# Nanobody mutations against a DUF4406 domain-containing protein

Target, a DUF4406 domain-containing protein from Planctomycetota: MRKRVYISGPLTSSGNVRENLEAAMGAARALIEAGFAPFCPHLTYHVDPGEDIPHSTWMEIELPWVSVADGVLLLPGESVGADIECEHARQLGIPVFNSVADLVDHFTLKSAAA

Starting nanobody, numbered sequentially along the chain: QVQLQESGGGLVQAGGSLRLSCAASGTIRSIDVMGWYRQAPGKERELVAGIISGGSTYYADSVKGRFTISRDNAKNTVYLQMNSLKPEDTAVYYCAVEGRYRRDPGERGHYWGQGTQVTVSS

A model of the two together, with the target as the first chain:
């Protein structure tokens, strides 16, 4: 069964929304190709185009999904939301990675060393 | 524009307490996601505590049990109560806020305060 990876990073907090969506979708594709099961919360941007669901409600929806991940991939950029997600993961013993390569190495090297 | 004003920093002896405040004003109608960060000289800025408008709180391991984040929605203000302070807590403390609605141009974005110095003497 594929390891679950939560993709954490800015959407509307910093930078350009289009670029942030593209970066998150690109990370999701890289994780799929590397044999993981990504969760890309950035795609929820398309859920409420006319009804603006509060940022804190999205956090309340997303944090349970962080809790069941095997790892978190943190994308670059400023986001209080992403920082909270990463701290939540760390408190649960879920590793946080800054690149797909480091994430792949972790799950490959840990398996080989065991 | 969003304006953030931190206050409450200063010099305190180890074991002491300080209470930081961050008041938000300007185009933001309500604070929805926020954090206190700190940056010591030569170190990267780190999240110390976070709070979302539903009241859930998050803390860095280094401050857990000593610091408490809270908010007053009526005043658009966030607080950081810092107890049992250690010399290692010495840093400039910044608040950061993000608005309630992702699609509202006046609330969208990530905003920083100017920072307040906290110095803990041994």
């Amino acid at each position: 069964m594929r390891k679950r990876v939560y993709i954490s990073g800015p959407l509307t907090s910093s930078g350009n929304v289009r670029e942030n969506l593209e970066a998150a979708m690109g990370a999701a594709r890289a994780l799929i190709e590397a044999g993981f099961a990504p969760f890309c919360p950035h795609l929820t941007y398309h859920v409420d185009p006319g009804e603006d669901i509060p940022h804190s409600t999205w956090m309340e929806i997303e944090l349970p999904w962080v809790s069941v991940a095997d790892g978190v991939l943190l994308l670059p950029g400023e986001s209080v939301g992403a920082d909270i997600e990463c701290e939540h993961a760390r408190q649960l013993g879920i590793p946080v990675f800054n690149s797909v390569a480091d994430l792949v190495d972790h799950f490959t090297l840990k398996s080989a060393a065991a | 524009q969003v304006q953030l004003q931190e206050s409450g920093g200063g010099l305190v002896q180890a074991g002491g307490s300080l209470r930081l405040s961050c008041a938000a004003s300007g185009t933001i109608r309500s604070i929805d996601v926020m954090g206190w960060y700190r940056q010591a000289p030569g170190k990267e800025r780190e999240l110390v505590a976070g709070i979302i408008s539903g009241g859930s709180t998050y803390y860095a391991d280094s401050v857990k049990g000593r610091f408490t984040i809270s908010r007053d929605n009526a005043k658009n203000t966030v607080y950081l109560q810092m107890n049992s302070l250690k010399p290692e807590d010495t840093a400039v403390y910044y608040c950061a806020v993000e608005g309630r609605y992702r699609r509202d141009p006046g609330e969208r974005g990530h905003y920083w305060g100017q920072g307040t110095q906290v110095t803990v003497s041994s």

All structures here are modelled, and the effects on binding are predicted from those models rather than measured.

## Design 1: Y101D

Y101D, in the binder's CDR3, is expected to give a weaker binder than the starting template. Y101 lies against target loop residues D52 and P54, whereas aspartate only grazes E51. A short, negative side chain probably suits this acidic loop poorly.

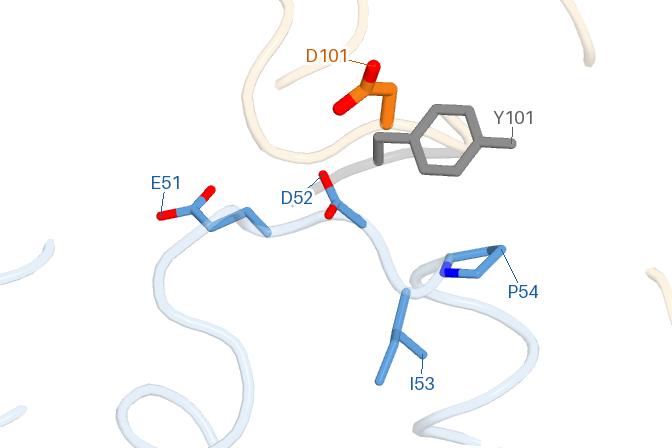
Y101D beside target E51, D52, I53 and P54, with the old side chain gray, the new one orange and target residues blue. In every panel, a dashed line is a polar contact in that particular model; the text counts only contacts that most of the models share.

## Design 2: R102G

The calculation disfavors R102G in CDR3. R102 forms a salt bridge with target D48, hydrogen-bonds to T44 and D52, and packs against Y45 and W58. Glycine keeps none of this, and neighboring R103 loses hydrogen bonds too. A new salt bridge from binder R108 to target E51 apparently cannot compensate.

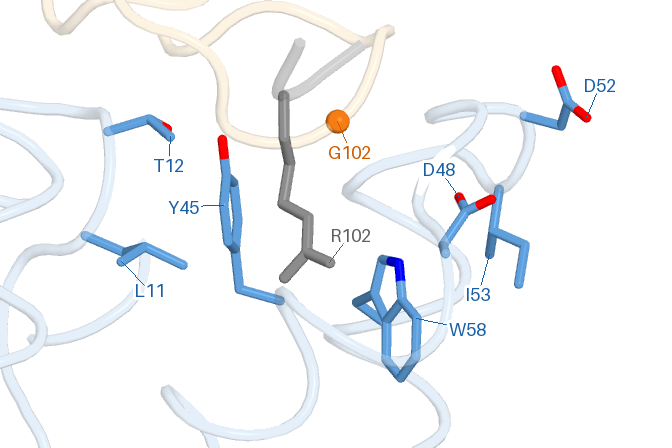
R102G with target Y45, D48, D52 and W58.

## Design 3: Y101W

Y101W outperforms the template in silico. Tyrosine reaches target D52 and P54, while tryptophan covers the whole stretch from E51 to P54, and binder R102 gains contact with target H55. Together with Y101D, this suggests that the site rewards a broad, uncharged surface. Y101W joins the template.

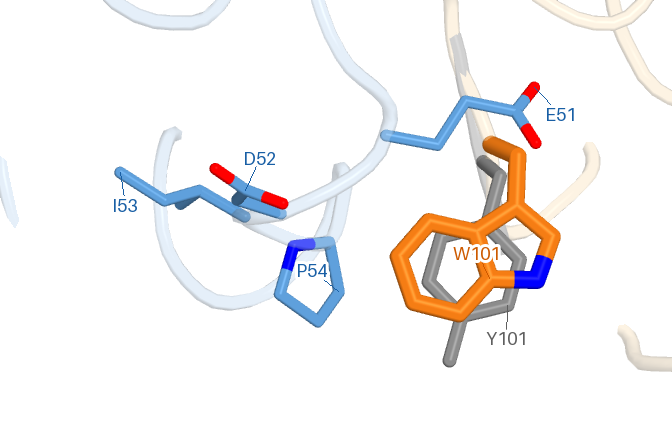
Y101W with target E51, D52, I53 and P54.

## Design 4: G99R

G99R in CDR3 is expected to hurt. The glycine backbone hydrogen-bonds to target H55, but arginine merely brushes T12 and H55. Binder R102 gains a salt bridge to target E62 while losing its H55 contact, so the added bulk seems to displace the loop.

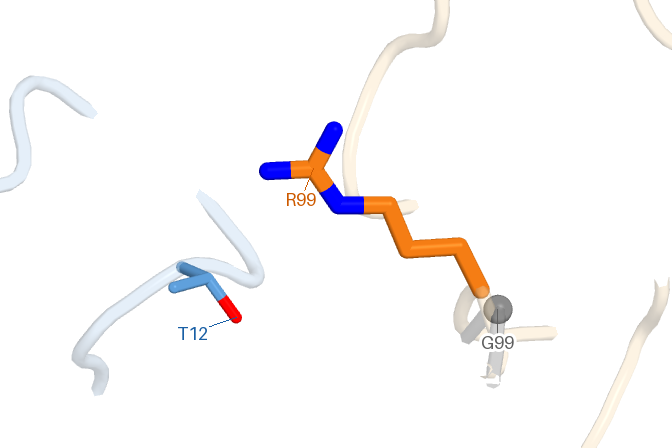
G99R near target T12.

## Design 5: P105F

By the model, P105F makes binding much less likely. Neither side chain at this CDR3 position holds a steady contact, yet binder R102 loses its hydrogen bond to the target T44 backbone and its packing on Y45. Proline restricts the backbone and may keep the loop in shape.

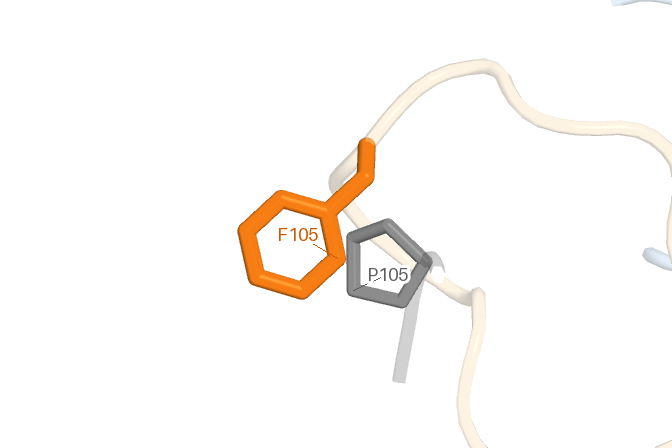
P105F, with no target residue close enough to draw.

## Design 6: R103G

R103G in CDR3 underperforms in silico. R103 rests against target Y45, D48 and P49 and hydrogen-bonds to their backbones, while glycine hardly reaches E51. Binder R102 also loses its salt bridge to target D48, suggesting that the two arginines support each other here.

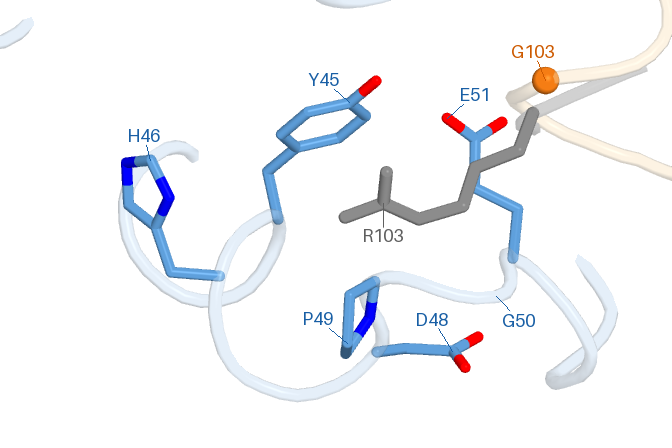
R103G with target Y45, D48, P49 and E51.

## Design 7: R103Y

R103Y is strongly disfavored by the calculation. Tyrosine packs on target E51 but replaces none of arginine's backbone hydrogen bonds, and binder G99 and R102 lose contacts with target H55. Size alone is evidently insufficient; arginine's flexible reach and multiple hydrogen-bond donors probably matter.

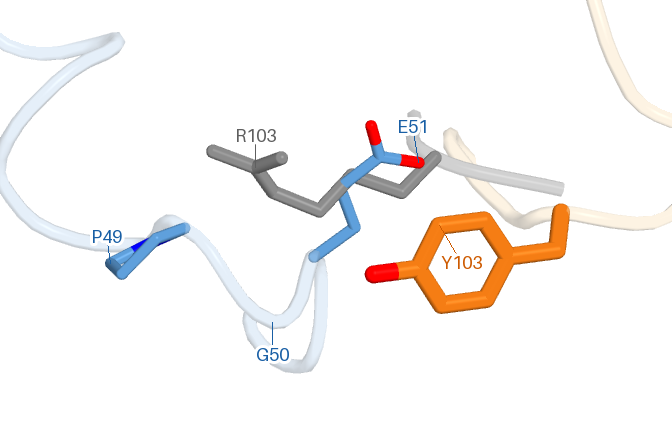
R103Y near target P49, G50 and E51, with the old binder laid onto the new pose.

## Design 8: H110L

H110L in CDR3 is expected to make a stronger binder. Leucine keeps the backbone hydrogen bond to target S13 and the packing on S13 and E78, but gives up histidine's contacts with S79 and V80. Binder framework residue R45 gains a salt bridge to target E78. Binder R102 and R103 shift away from target D48 and form backbone hydrogen bonds to E51. The benefit may come from this resettling as much as from leucine itself. H110L is carried forward.

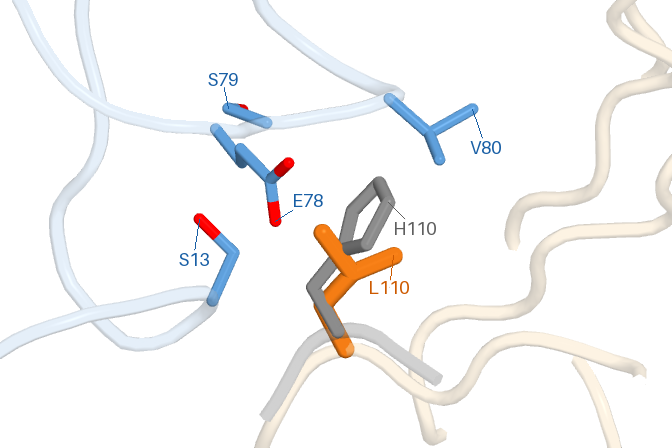
H110L with target S13, E78, S79 and V80.

## Design 9: I31H

The calculation favors I31H in CDR1. Neither residue contacts the target steadily, so any effect is probably indirect. Binder D32 and S53 gain backbone hydrogen bonds to target S56, and V33 now packs against it. That apparently outweighs lost contacts, including binder R100 with target P54. The template now carries I31H, Y101W and H110L.

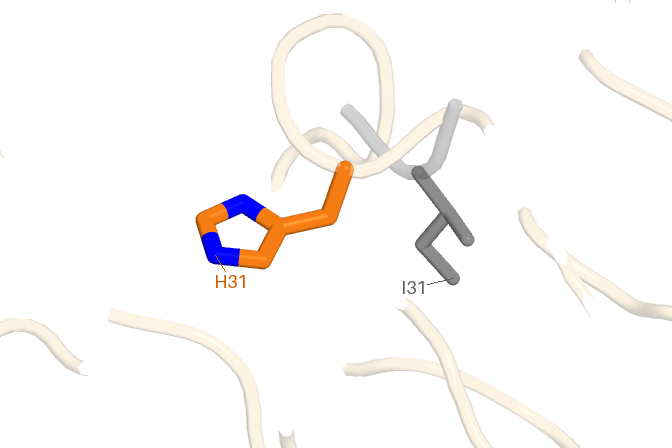
I31H, with no target residue within drawing range.

## Design 10: G99R

On the updated template, G99R is expected to hurt badly. The G99 backbone now hydrogen-bonds to target T12, and arginine again makes only glancing contact with T12 and H55. Binder D32 loses hydrogen bonds and packing at target S56 as H31 moves in, suggesting that the disturbance spreads to CDR1.

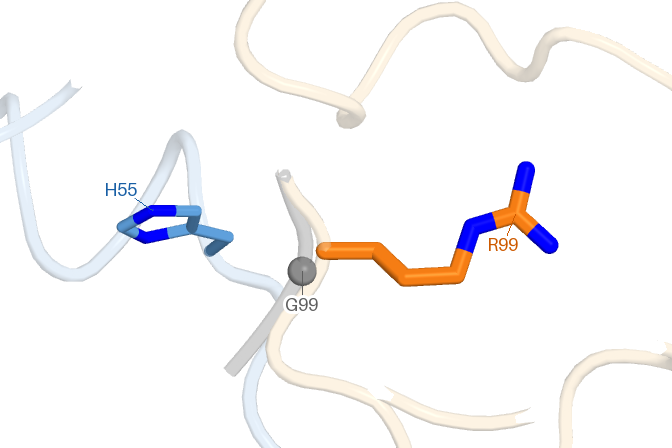
G99R near target H55.

## Design 11: G55D

G55D in the binder's CDR2 makes binding less likely, by the model. Neither residue has a lasting target contact, but binder D32 cedes its hydrogen bonds with target S56 to H31. Lost backbone freedom or added negative charge could be responsible; the contacts do not settle it.

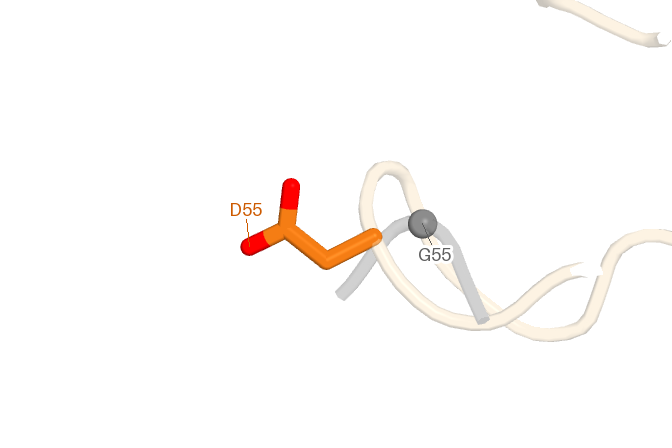
G55D, with no target residue near enough to show.

## Design 12: L110F

L110F underperforms by a wide margin in silico. Phenylalanine keeps leucine's packing on target S13 and E78 and adds V80. However, the salt bridge from binder R45 to target E78 disappears, as does binder V33's contact with target S56. The larger ring may push the surrounding interface out of position.

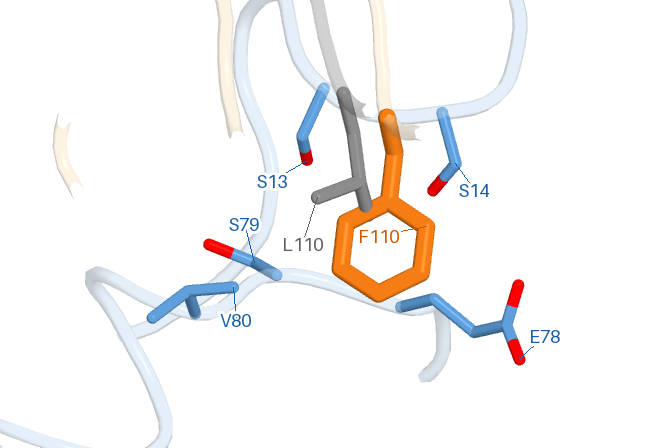
L110F with target S13, E78, S79 and V80.

## Design 13: L110D

L110D is expected to give a much weaker binder. Aspartate makes a backbone hydrogen bond to target S13 but loses leucine's packing on S13 and E78. Binder G99 also loses its bond to target T12. A carboxylate next to target E78 is probably repelled.

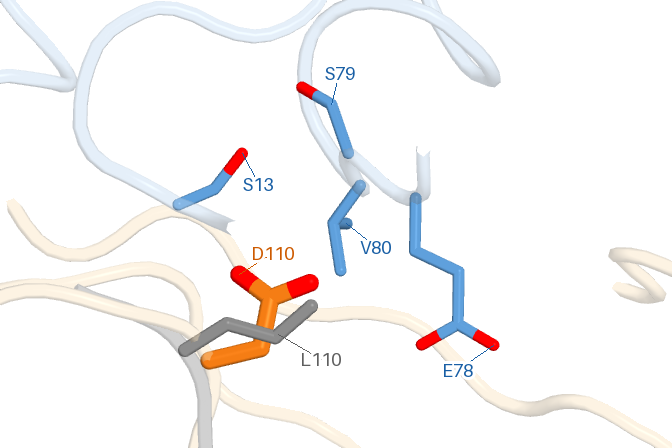
L110D with target S13, E78, S79 and V80.

## Design 14: V33G

The calculation strongly disfavors V33G in CDR1. Valine sits against target H55, S56 and V80, linking two helical parts of the site. With glycine, the model finds no reliable binding arrangement, so individual contacts cannot be compared. This small hydrophobic side chain appears to be a central anchor.

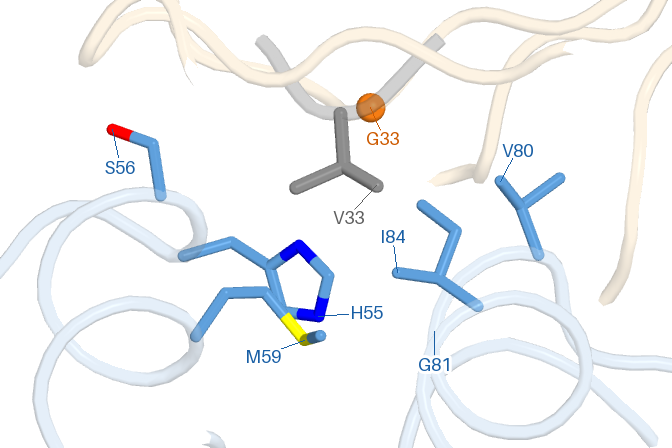
V33G with target H55, S56, M59 and V80.

## Design 15: L110N

By the model, L110N is far less likely to bind. Asparagine only skims target S13 and E78 through V80, and binder D32 loses contacts with target S56. Since this residue is neutral, charge cannot explain every loss at position 110. Leucine seems to pack better than the short polar residues without the bulk of phenylalanine.

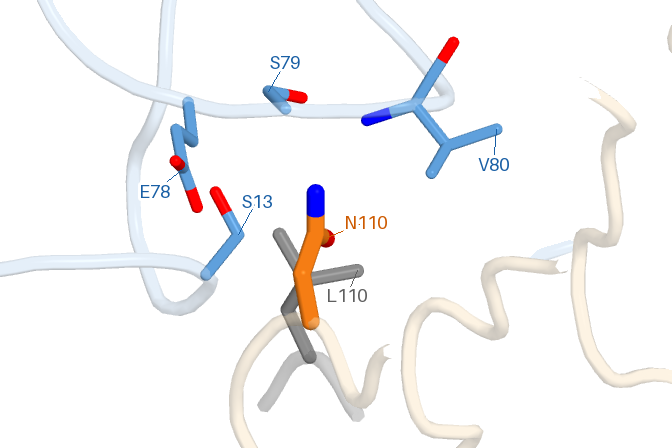
L110N with target S13, E78, S79 and V80.

## Design 16: R100H

R100H in CDR3 is expected to hurt considerably. In this template, R100 hydrogen-bonds to target T44 and packs against H55 and W58, much as R102 did earlier, while its backbone bonds to T12. Histidine touches only P54 and is probably too short to reach into this site. Binder D32 also loses its hydrogen bonds to target S56.

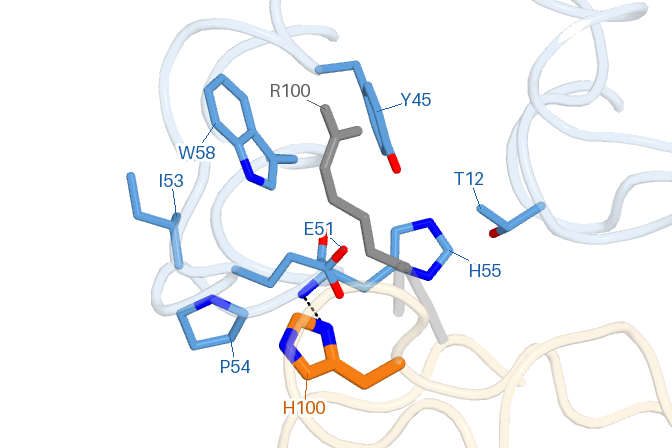
R100H with target T12, P54, H55 and W58.

## Design 17: G99A

G99A falls far behind the template in silico. Like arginine, alanine loses the backbone hydrogen bond to target T12 and scarcely meets T12 or H55. Binder D32 again loses contacts with target S56. With even a methyl group disfavored, the position probably needs glycine's small size or backbone freedom.

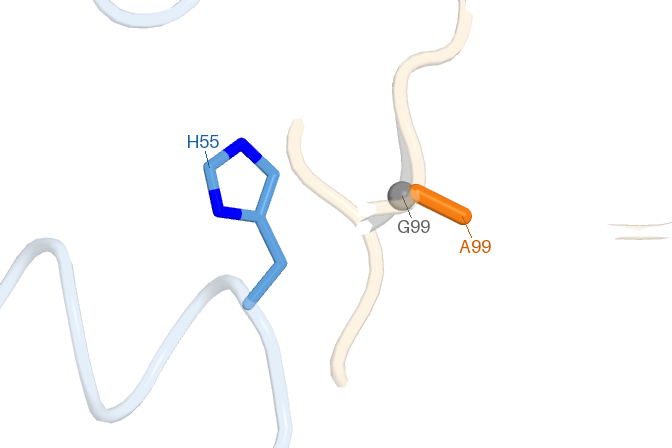
G99A near target H55.

## Design 18: Y58H

Y58H in CDR2 is expected to leave binding about the same. Tyrosine packs against target helix residues L63, I84 and H88, and histidine retains the latter two. A smaller aromatic ring seems sufficient, even without L63. The template keeps Y58.

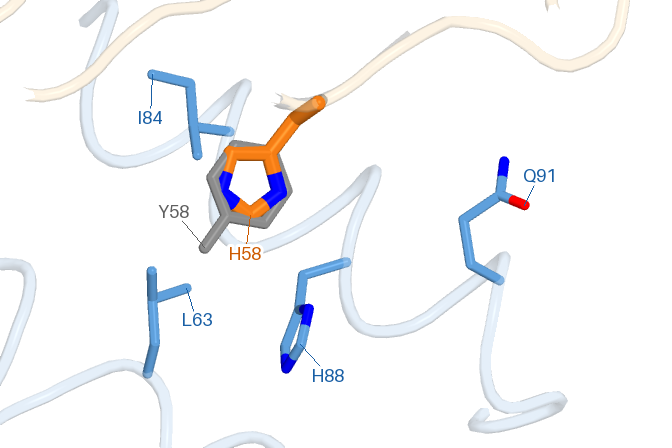
Y58H with target L63, I84, H88 and Q91.

## Design 19: Y58D

Y58D is heavily disfavored by the calculation. Aspartate also contacts target I84 and H88, even adding a hydrogen bond to H88, while binder W112 loses its packing on target E78. Histidine gave up L63 without penalty, so the likelier problem is replacing a ring with a negative charge beside hydrophobic I84 and acidic E87.

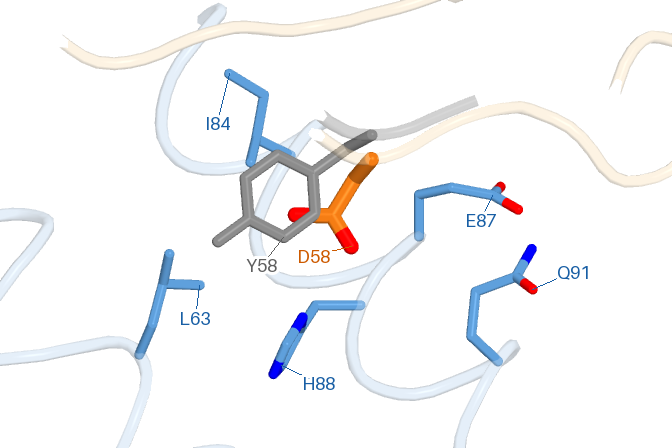
Y58D with target L63, I84, E87 and H88.

## The best design

Design 9, carrying I31H, Y101W and H110L, is the best overall. It is expected to be a much stronger binder than the starting nanobody, and its interface is modelled with confidence.

Its sequence is: QVQLQESGGGLVQAGGSLRLSCAASGTIRSHDVMGWYRQAPGKERELVAGIISGGSTYYADSVKGRFTISRDNAKNTVYLQMNSLKPEDTAVYYCAVEGRWRRDPGERGLYWGQGTQVTVSS

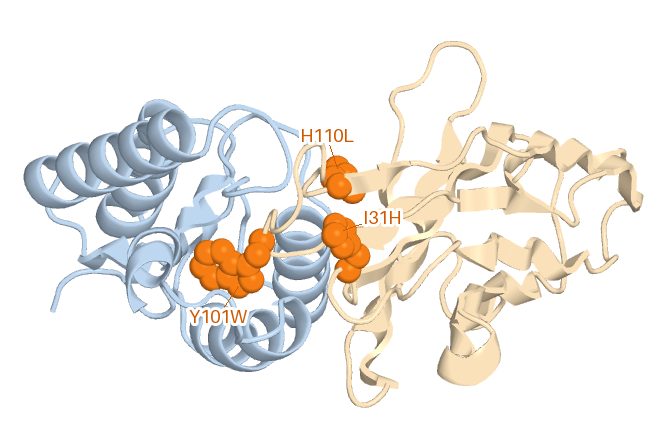
The whole complex, with the target pale blue, the binder pale orange and the side chains changed by I31H, Y101W and H110L as orange spheres.

## What the predictions favor against this target

On the target's helices, the predictions favor hydrophobic packing edged with hydrogen bonds. Binder V33 sits against target H55, S56 and V80, with binder D32 and S53 bonding to S56. Binder position 58 prefers an aromatic ring, tyrosine or histidine, against target I84 and H88. Binder Y37, L47 and E98 complete the modelled surface around target V80, though they were never mutated.

In CDR3, the predictions favor tryptophan at 101, which in the best design lies against target Y45, D48 and E51. Arginine is preferred at 100, reaching target T44 and W58, and at 103, bonding to the acidic loop's backbone. R102 appears important in the starting pose but has no steady contact in the best design. Leucine is the preferred residue tried at 110, packing on target S13 and E78 while binder R45 and W112 also engage E78.

The predictions argue against aspartate at binder positions 55, 58, 101 and 110, against phenylalanine or asparagine at 110, and against any side chain tried at 99. They also favor keeping P105 and placing histidine at 31, so residues with no steady target contact deserve attention for how they may position their neighbors.